# A nanobody against a Hyphomicrobiales ester cyclase

Our target was an ester cyclase from Hyphomicrobiales, or possibly one domain of it. Every structure and binding effect you will meet here came from computation, with nothing measured at the bench.

The target sequence: MSITDNKALVARFYEAFNTDNADIFRTVLSPVWTDHPEAPGQIPGPEGLIGVVGTFRKAFEGLHITPEQVVAEADHVVVRIRLEGHHIKDFYGHAPSGKHAVFHGMDMHRIENGAIAETWHFEDFSSLVT

The starting nanobody: EVQLVESGGGLVQAGGFLRLSCELRGSTFSDYAMAWFRQAPGKEREFVAGMYRGAYYAEFVKGRFTISRDNAKSTVYLQMSSLKPEDTAIYFCARSTKPYYLNDEDFYAYWGRGTQVTVSS

Computed backbone of the complex, before any changes:
Amino acid sequence: MSITDNKALVARFYEAFNTDNADIFRTVLSPVWTDHPEAPGQIPGPEGLIGVVGTFRKAFEGLHITPEQVVAEADHVVVRIRLEGHHIKDFYGHAPSGKHAVFHGMDMHRIENGAIAETWHFEDFSSLVT
Amino acid sequence: EVQLVESGGGLVQAGGFLRLSCELRGSTFSDYAMAWFRQAPGKEREFVAGMYRGAYYAEFVKGRFTISRDNAKSTVYLQMSSLKPEDTAIYFCARSTKPYYLNDEDFYAYWGRGTQVTVSS
């Protein structure tokens, strides 16, 4: 696949996140997709991600991810992201702030056989700590 | 048919201000990312600012420009301040495809004709 095709595939991943669309996740992710790091209790593959997104959406009302900047080379796509939402419930031990929260991060996706095979991600959740 | 109509360009002295406007006609506005790109003579078109819910800016903006949108008027704005001669360019408004990246022109389906901004020293 071309670099443009890889970027388009990864853009659909963020569309799935923002629409909470399990079918798109199952289409764009490898059945054996791996996430680095894994969330507590996350199973491999698209079903694991669907669960993690669900947990995120329970804690943050109006959850949205903006793919701000993309860089791609060979079979890798790196995206600088902005996550935001209204923090209304516990999130992995962090009490809700009751406020609009913004988190910056980066995802790196490896494409194999027309699907996202692996994702490495880092998010700056430091605003959850007083 | 989707149409983007830019306005607000013109001639201004260095250090001056301009507000560009772009009205989207013929489609829903709130569901799409909107961006401003610019093209100076002899240069490739480059990203200036984009937004869906949050805004993202090219590094050369350095806090001098602000993108905003008014969904009721189907209009996106670029407030430009502290203008420099190197900001001289044709400024284009664009609307994204459904999957998008804010900074990547390949993910914008509809483009305005552009509005000229000229900054004199």

Let me show you how it sat, numbering each chain sequentially rather than by an antibody scheme. The binder's CDR3 lay between a target helix, carrying Lys7 and Ala11, and a strand running from His64 to Val70. Binder Tyr101 reached between them, while Leu102 and Asn103 paired their backbones with the strand. CDR2 sat alongside, against target His64, Glu68, Gln69 and Arg80.

Each design was compared with the best so far, which I'll call the incumbent.

## CDR2 beside the target's strands

We began with Y52S, at a binder tyrosine that packed on target His64. The predicted verdict was reduced binding. The model could not place this design reliably, perhaps because serine was too short to fill the vacated space.

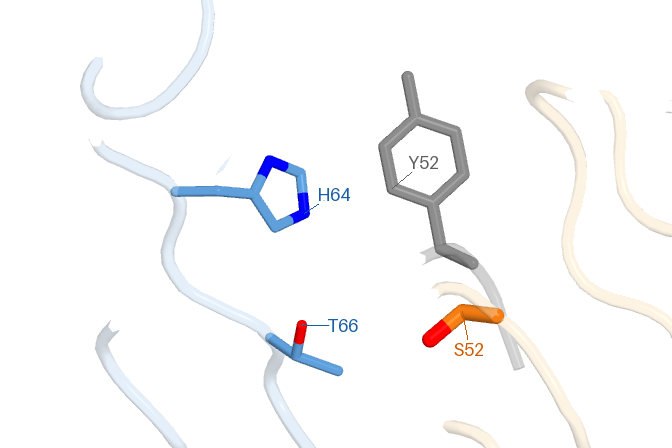
Y52S near target His64 and Thr66, with the old side chain in gray, the new one in orange and target residues in blue. Dashes in these pictures mark polar contacts in a single prediction; the discussion ignores those that don't recur across predictions.

Next door, R53Q replaced an arginine that packed on target His64 and hydrogen-bonded to the Gly62 backbone. For the complex, this was computed to be a strongly affinity-reducing change. No dependable pose emerged. Glutamine can still donate hydrogen bonds, so the missing charge or reach may have mattered.

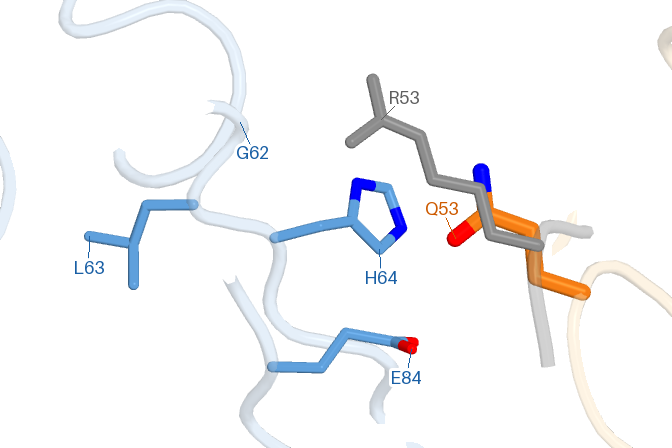
R53Q with target Gly62, His64 and Glu84.

Then came G54L, where the binder's glycine only grazed target Arg82 and Glu84. It gave a large predicted loss of affinity, and the placement became uncertain. A bulky, greasy side chain plausibly suited those charged neighbours poorly.

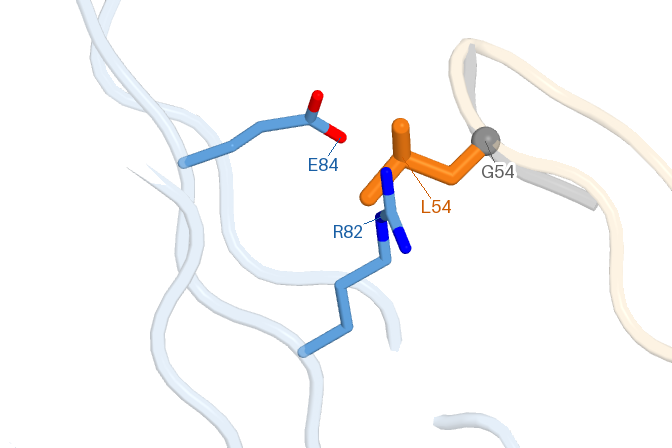
G54L laid onto the incumbent's pose, beside target Arg82 and Glu84.

## CDR3 between strand and helix

Binder Leu102 rested on target Thr66 and Glu68, with a backbone hydrogen bond to Pro67. On L102T, the model's verdict was much weaker binding. It found no convincing pose; threonine, shorter and more polar, probably covered the strand less well.

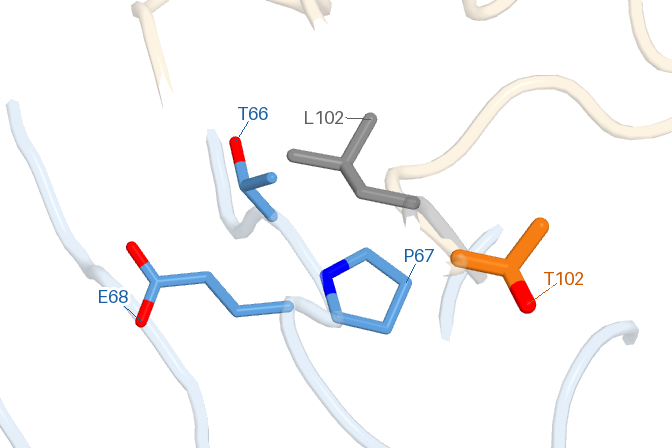
L102T superimposed on the incumbent's pose, with target Thr66, Pro67 and Glu68.

Y101E changed the tyrosine that nestled among target Lys7, Ala11, Pro67, Val70 and Val79 and hydrogen-bonded to the backbone of Lys7 and Ala11. The mutation was predicted to lower affinity sharply, leaving no trustworthy structure. Burying a carboxylate in such a nonpolar pocket would presumably be expensive.

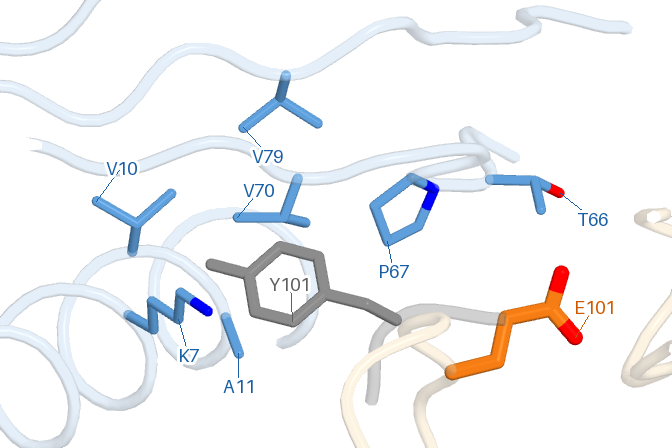
Y101E among target Lys7, Ala11, Pro67, Val70 and Val79.

L102F put a ring in place of the leucine lying on target Thr66 and Glu68. The result was a predicted affinity loss. Phenylalanine kept that packing, but its backbone bonded to Glu68 instead of Pro67.

Elsewhere, binder Lys98 gained a salt bridge to target Glu15, and binder Tyr101 a backbone bond to Pro67. Binder Tyr56 traded its contacts with Gln69 for a hydrogen bond to Glu68, and binder Tyr52 left His64. I would infer that the ring shifted both loops, at a net cost.

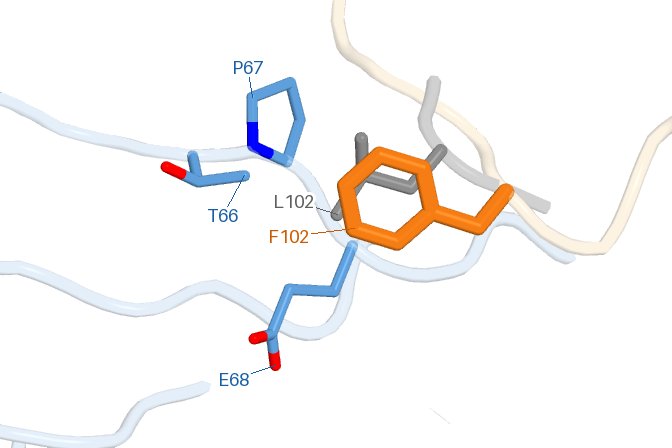
L102F against target Thr66, Pro67 and Glu68.

D106E lengthened a binder aspartate that scarcely met target Thr4 and Lys7. The computed verdict was reduced binding, with no reliable pose. The charge was unchanged, and such faint contacts don't explain the result.

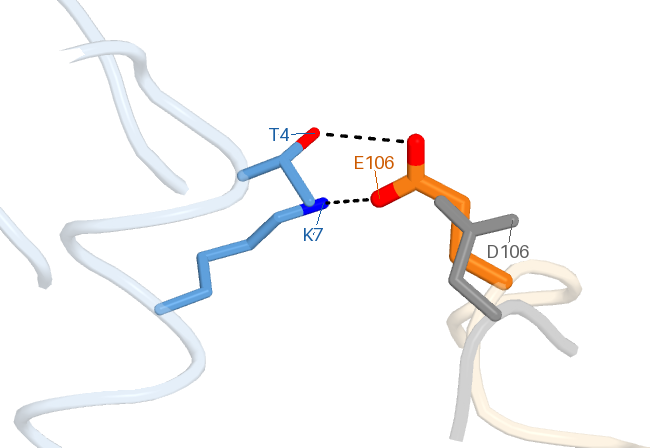
D106E near target Thr4 and Lys7.

With P99L, we changed a proline that sat on Ala11 and Arg12 of the target helix. In the modelled complex, this was an affinity-enhancing mutation. Leucine kept those contacts and reached Glu15, while binder Asp106 formed a salt bridge with target Lys7. Broader coverage of the helix likely helped, perhaps along with a freer backbone. This design became the incumbent.

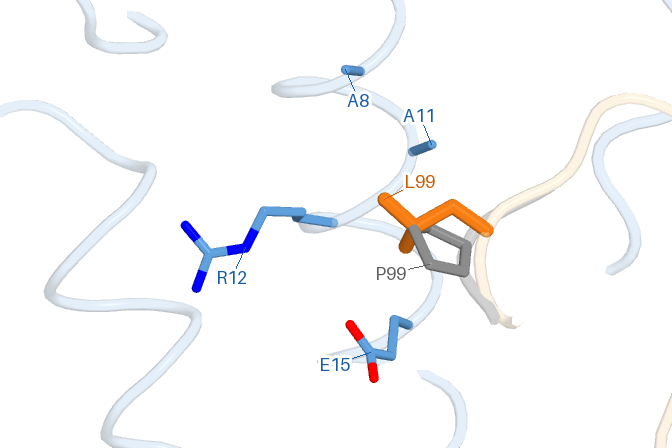
P99L beside target Ala8, Ala11, Arg12 and Glu15.

On that background, Y101T replaced the tyrosine lodged between the target's helix and strands. Predicted affinity fell steeply, and the model settled on no clear arrangement. Threonine would probably have left much of the pocket empty.

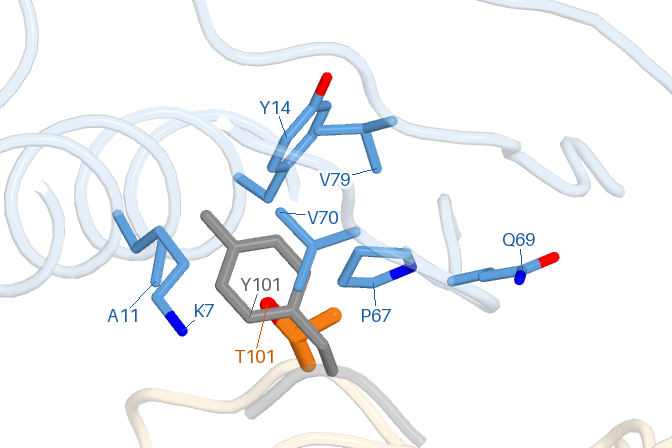
Y101T with target Lys7, Ala11, Tyr14, Pro67, Val70 and Val79.

Y101R offered a long side chain in place of the same pocket-filling ring. The verdict was greatly reduced binding in the prediction, again without a credible pose. Arginine would have brought positive charge among the target's valines and close to its Lys7, so length was apparently not enough.

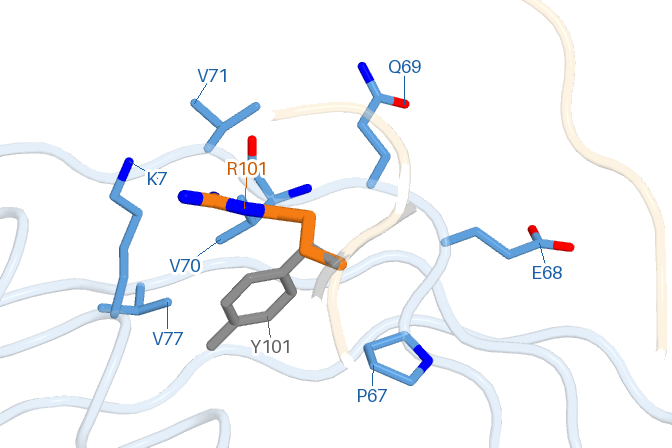
Y101R overlaid on the incumbent's pose, with target Lys7, Pro67, Val70 and Val77.

## CDR2 from His64 to Arg80

Back in CDR2, Y52K replaced the tyrosine resting on target His64. The model rated this an affinity-enhancing change, and it joined P99L in the incumbent. Yet lysine hardly touched His64, so the contacts don't account for the gain. Remembering serine, we might guess that a long side chain mattered more here than a ring.

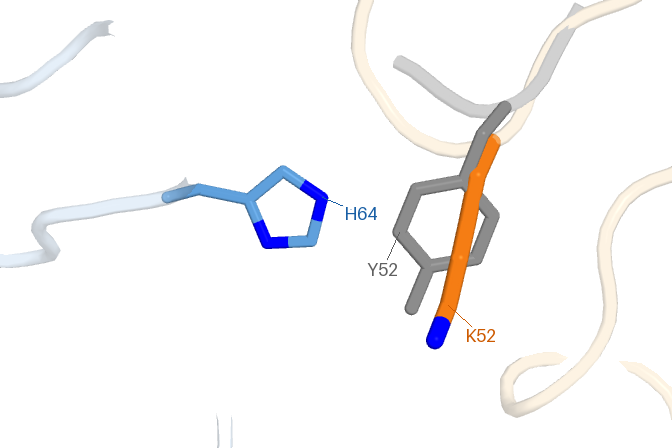
Y52K next to target His64.

G54S added a small polar side chain where glycine had just brushed target Arg82 and Glu84. This brought a predicted affinity gain. Serine packed on Arg82, suggesting room for something small and hydrophilic where leucine had been poorly tolerated. We carried G54S forward too.

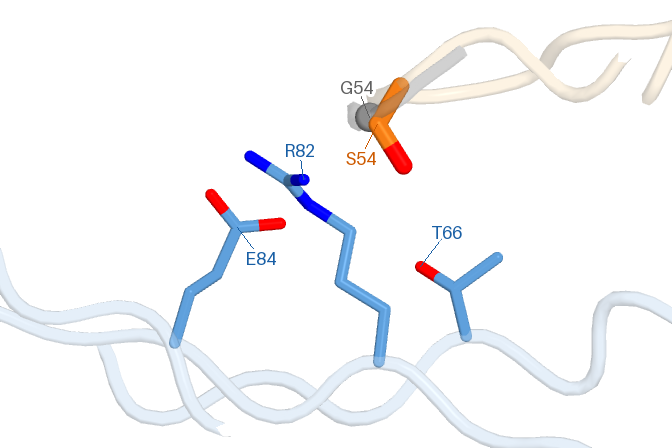
G54S with target Thr66, Arg82 and Glu84.

Y56K replaced the binder tyrosine that lay across target Glu68, Gln69 and Arg80 and hydrogen-bonded to Gln69. The verdict was far weaker predicted binding. Lysine still met Glu68 and Gln69, but lost the hydrogen bond and put its charge near Arg80. A backbone bond that binder Leu102 had by then formed with Glu68 also disappeared. Repulsion and the missing ring probably both contributed.

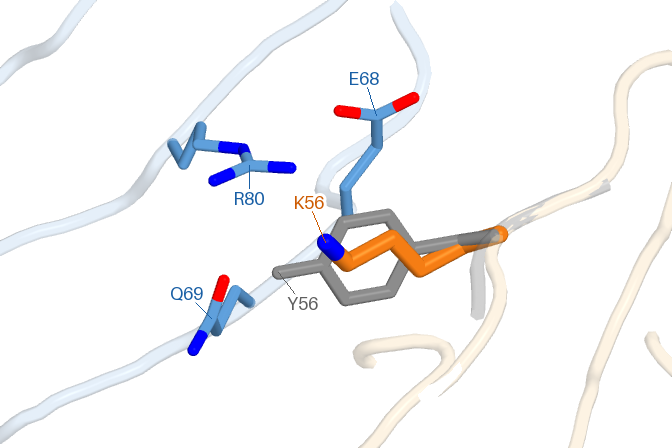
Y56K beside target Glu68, Gln69 and Arg80.

By now, binder Arg53 packed on target Glu84 and formed a salt bridge with it, besides its contacts with Gly62 and His64. In the computed complex, R53K was roughly affinity-neutral, and the incumbent stayed. Lysine packed on His64 and Glu84 without the salt bridge or the Gly62 bond. Set beside glutamine, this suggested that a long, positive side chain mattered more than those particular bonds.

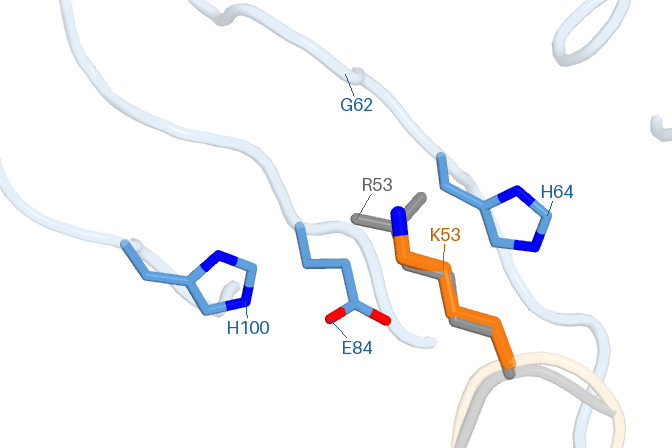
R53K with target Gly62, His64, Glu84 and His100.

## CDR3 along the helix

D106Q removed the charge from the binder aspartate now paired with target Lys7. We saw a large predicted affinity loss and no secure placement. Losing the salt bridge was a plausible cause, but glutamate had also fared worse earlier, so aspartate's shorter length may have counted too.

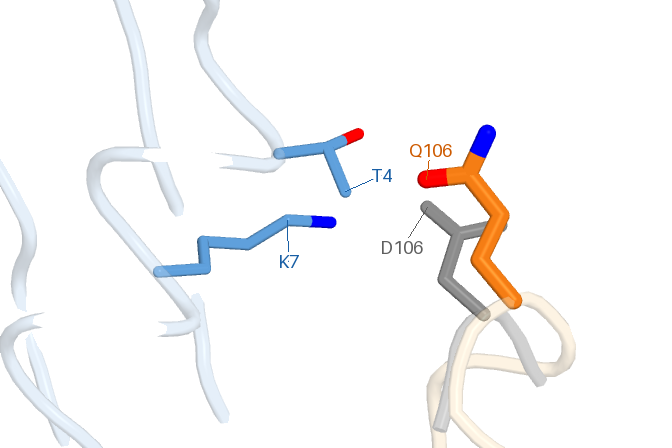
D106Q laid onto the incumbent's pose, near target Thr4 and Lys7.

Y101W enlarged the ring held among target Ala11, Pro67, Val70 and Val79. The modelled verdict was severely reduced binding, and the pose was unresolved. Tryptophan's fused rings were probably too broad for the pocket.

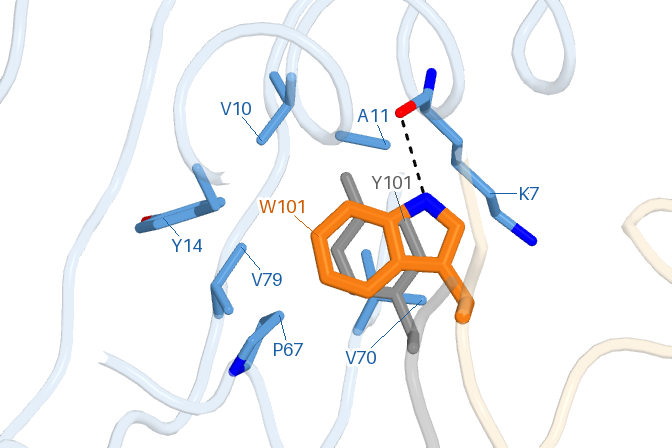
Y101W among target Lys7, Ala11, Tyr14, Pro67, Val70 and Val79.

Y101F removed only the hydroxyl, through which the tyrosine bonded to the target backbone at Lys7 and Ala11. For the complex, the change was predicted to be about neutral, so tyrosine stayed. Phenylalanine lost those bonds, kept the packing and added contacts with target Val10 and Tyr14. Taken together, the variants suggested that this pocket chiefly wanted a six-membered aromatic ring.

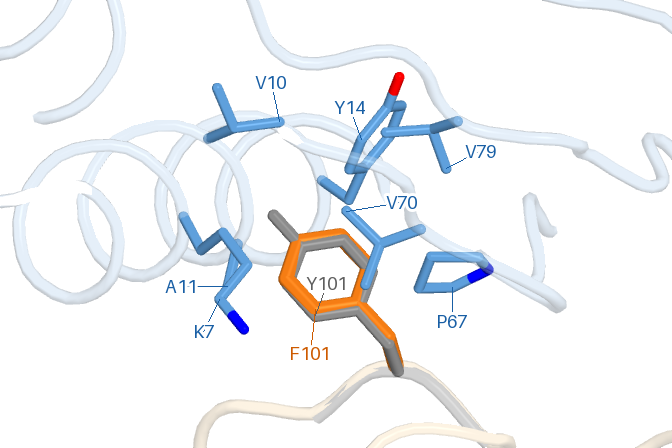
Y101F among target Lys7, Val10, Ala11, Tyr14, Pro67, Val70 and Val79.

## The interface as a whole

The best design carried P99L, Y52K and G54S. It was predicted to bind far better than the starting nanobody, and its interface was modelled with confidence.

The final sequence: EVQLVESGGGLVQAGGFLRLSCELRGSTFSDYAMAWFRQAPGKEREFVAGMKRSAYYAEFVKGRFTISRDNAKSTVYLQMSSLKPEDTAIYFCARSTKLYYLNDEDFYAYWGRGTQVTVSS

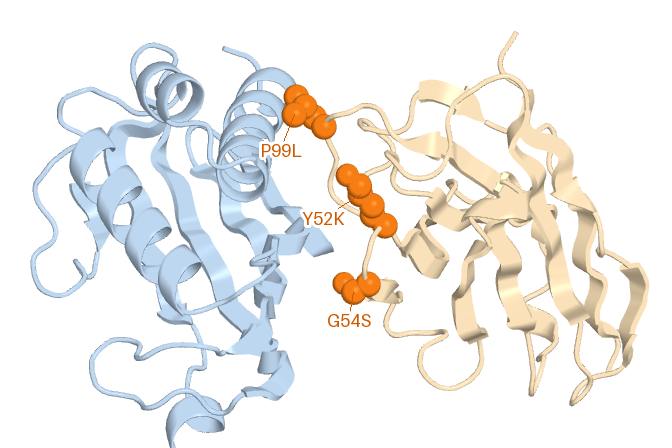
The final complex, with the target in pale blue, the binder in pale orange and the side chains changed from the start as orange spheres.

So what did this target want? In CDR3, the predictions favored tyrosine or phenylalanine at binder position 101, filling the pocket between helix and strands. They favored leucine at 99 against the helix and at 102 across the strand, and aspartate at 106 facing target Lys7. Binder Asn103 paired with the strand, Asp104 formed a salt bridge with Lys7, and Phe107 packed on the helix, though none of these was varied.

In CDR2, the predictions favored lysine at 52, for unclear reasons, and a long, positive side chain at 53 near target Glu84. They preferred serine at 54 beside Arg82, and tyrosine at 56 over Glu68, Gln69 and Arg80.

They argued against charged, small or oversized residues at binder position 101, threonine or phenylalanine at 102, and longer replacements at 106. In CDR2, they disfavored serine at 52, glutamine at 53, leucine at 54, and a positive charge at 56 facing the target's Arg80.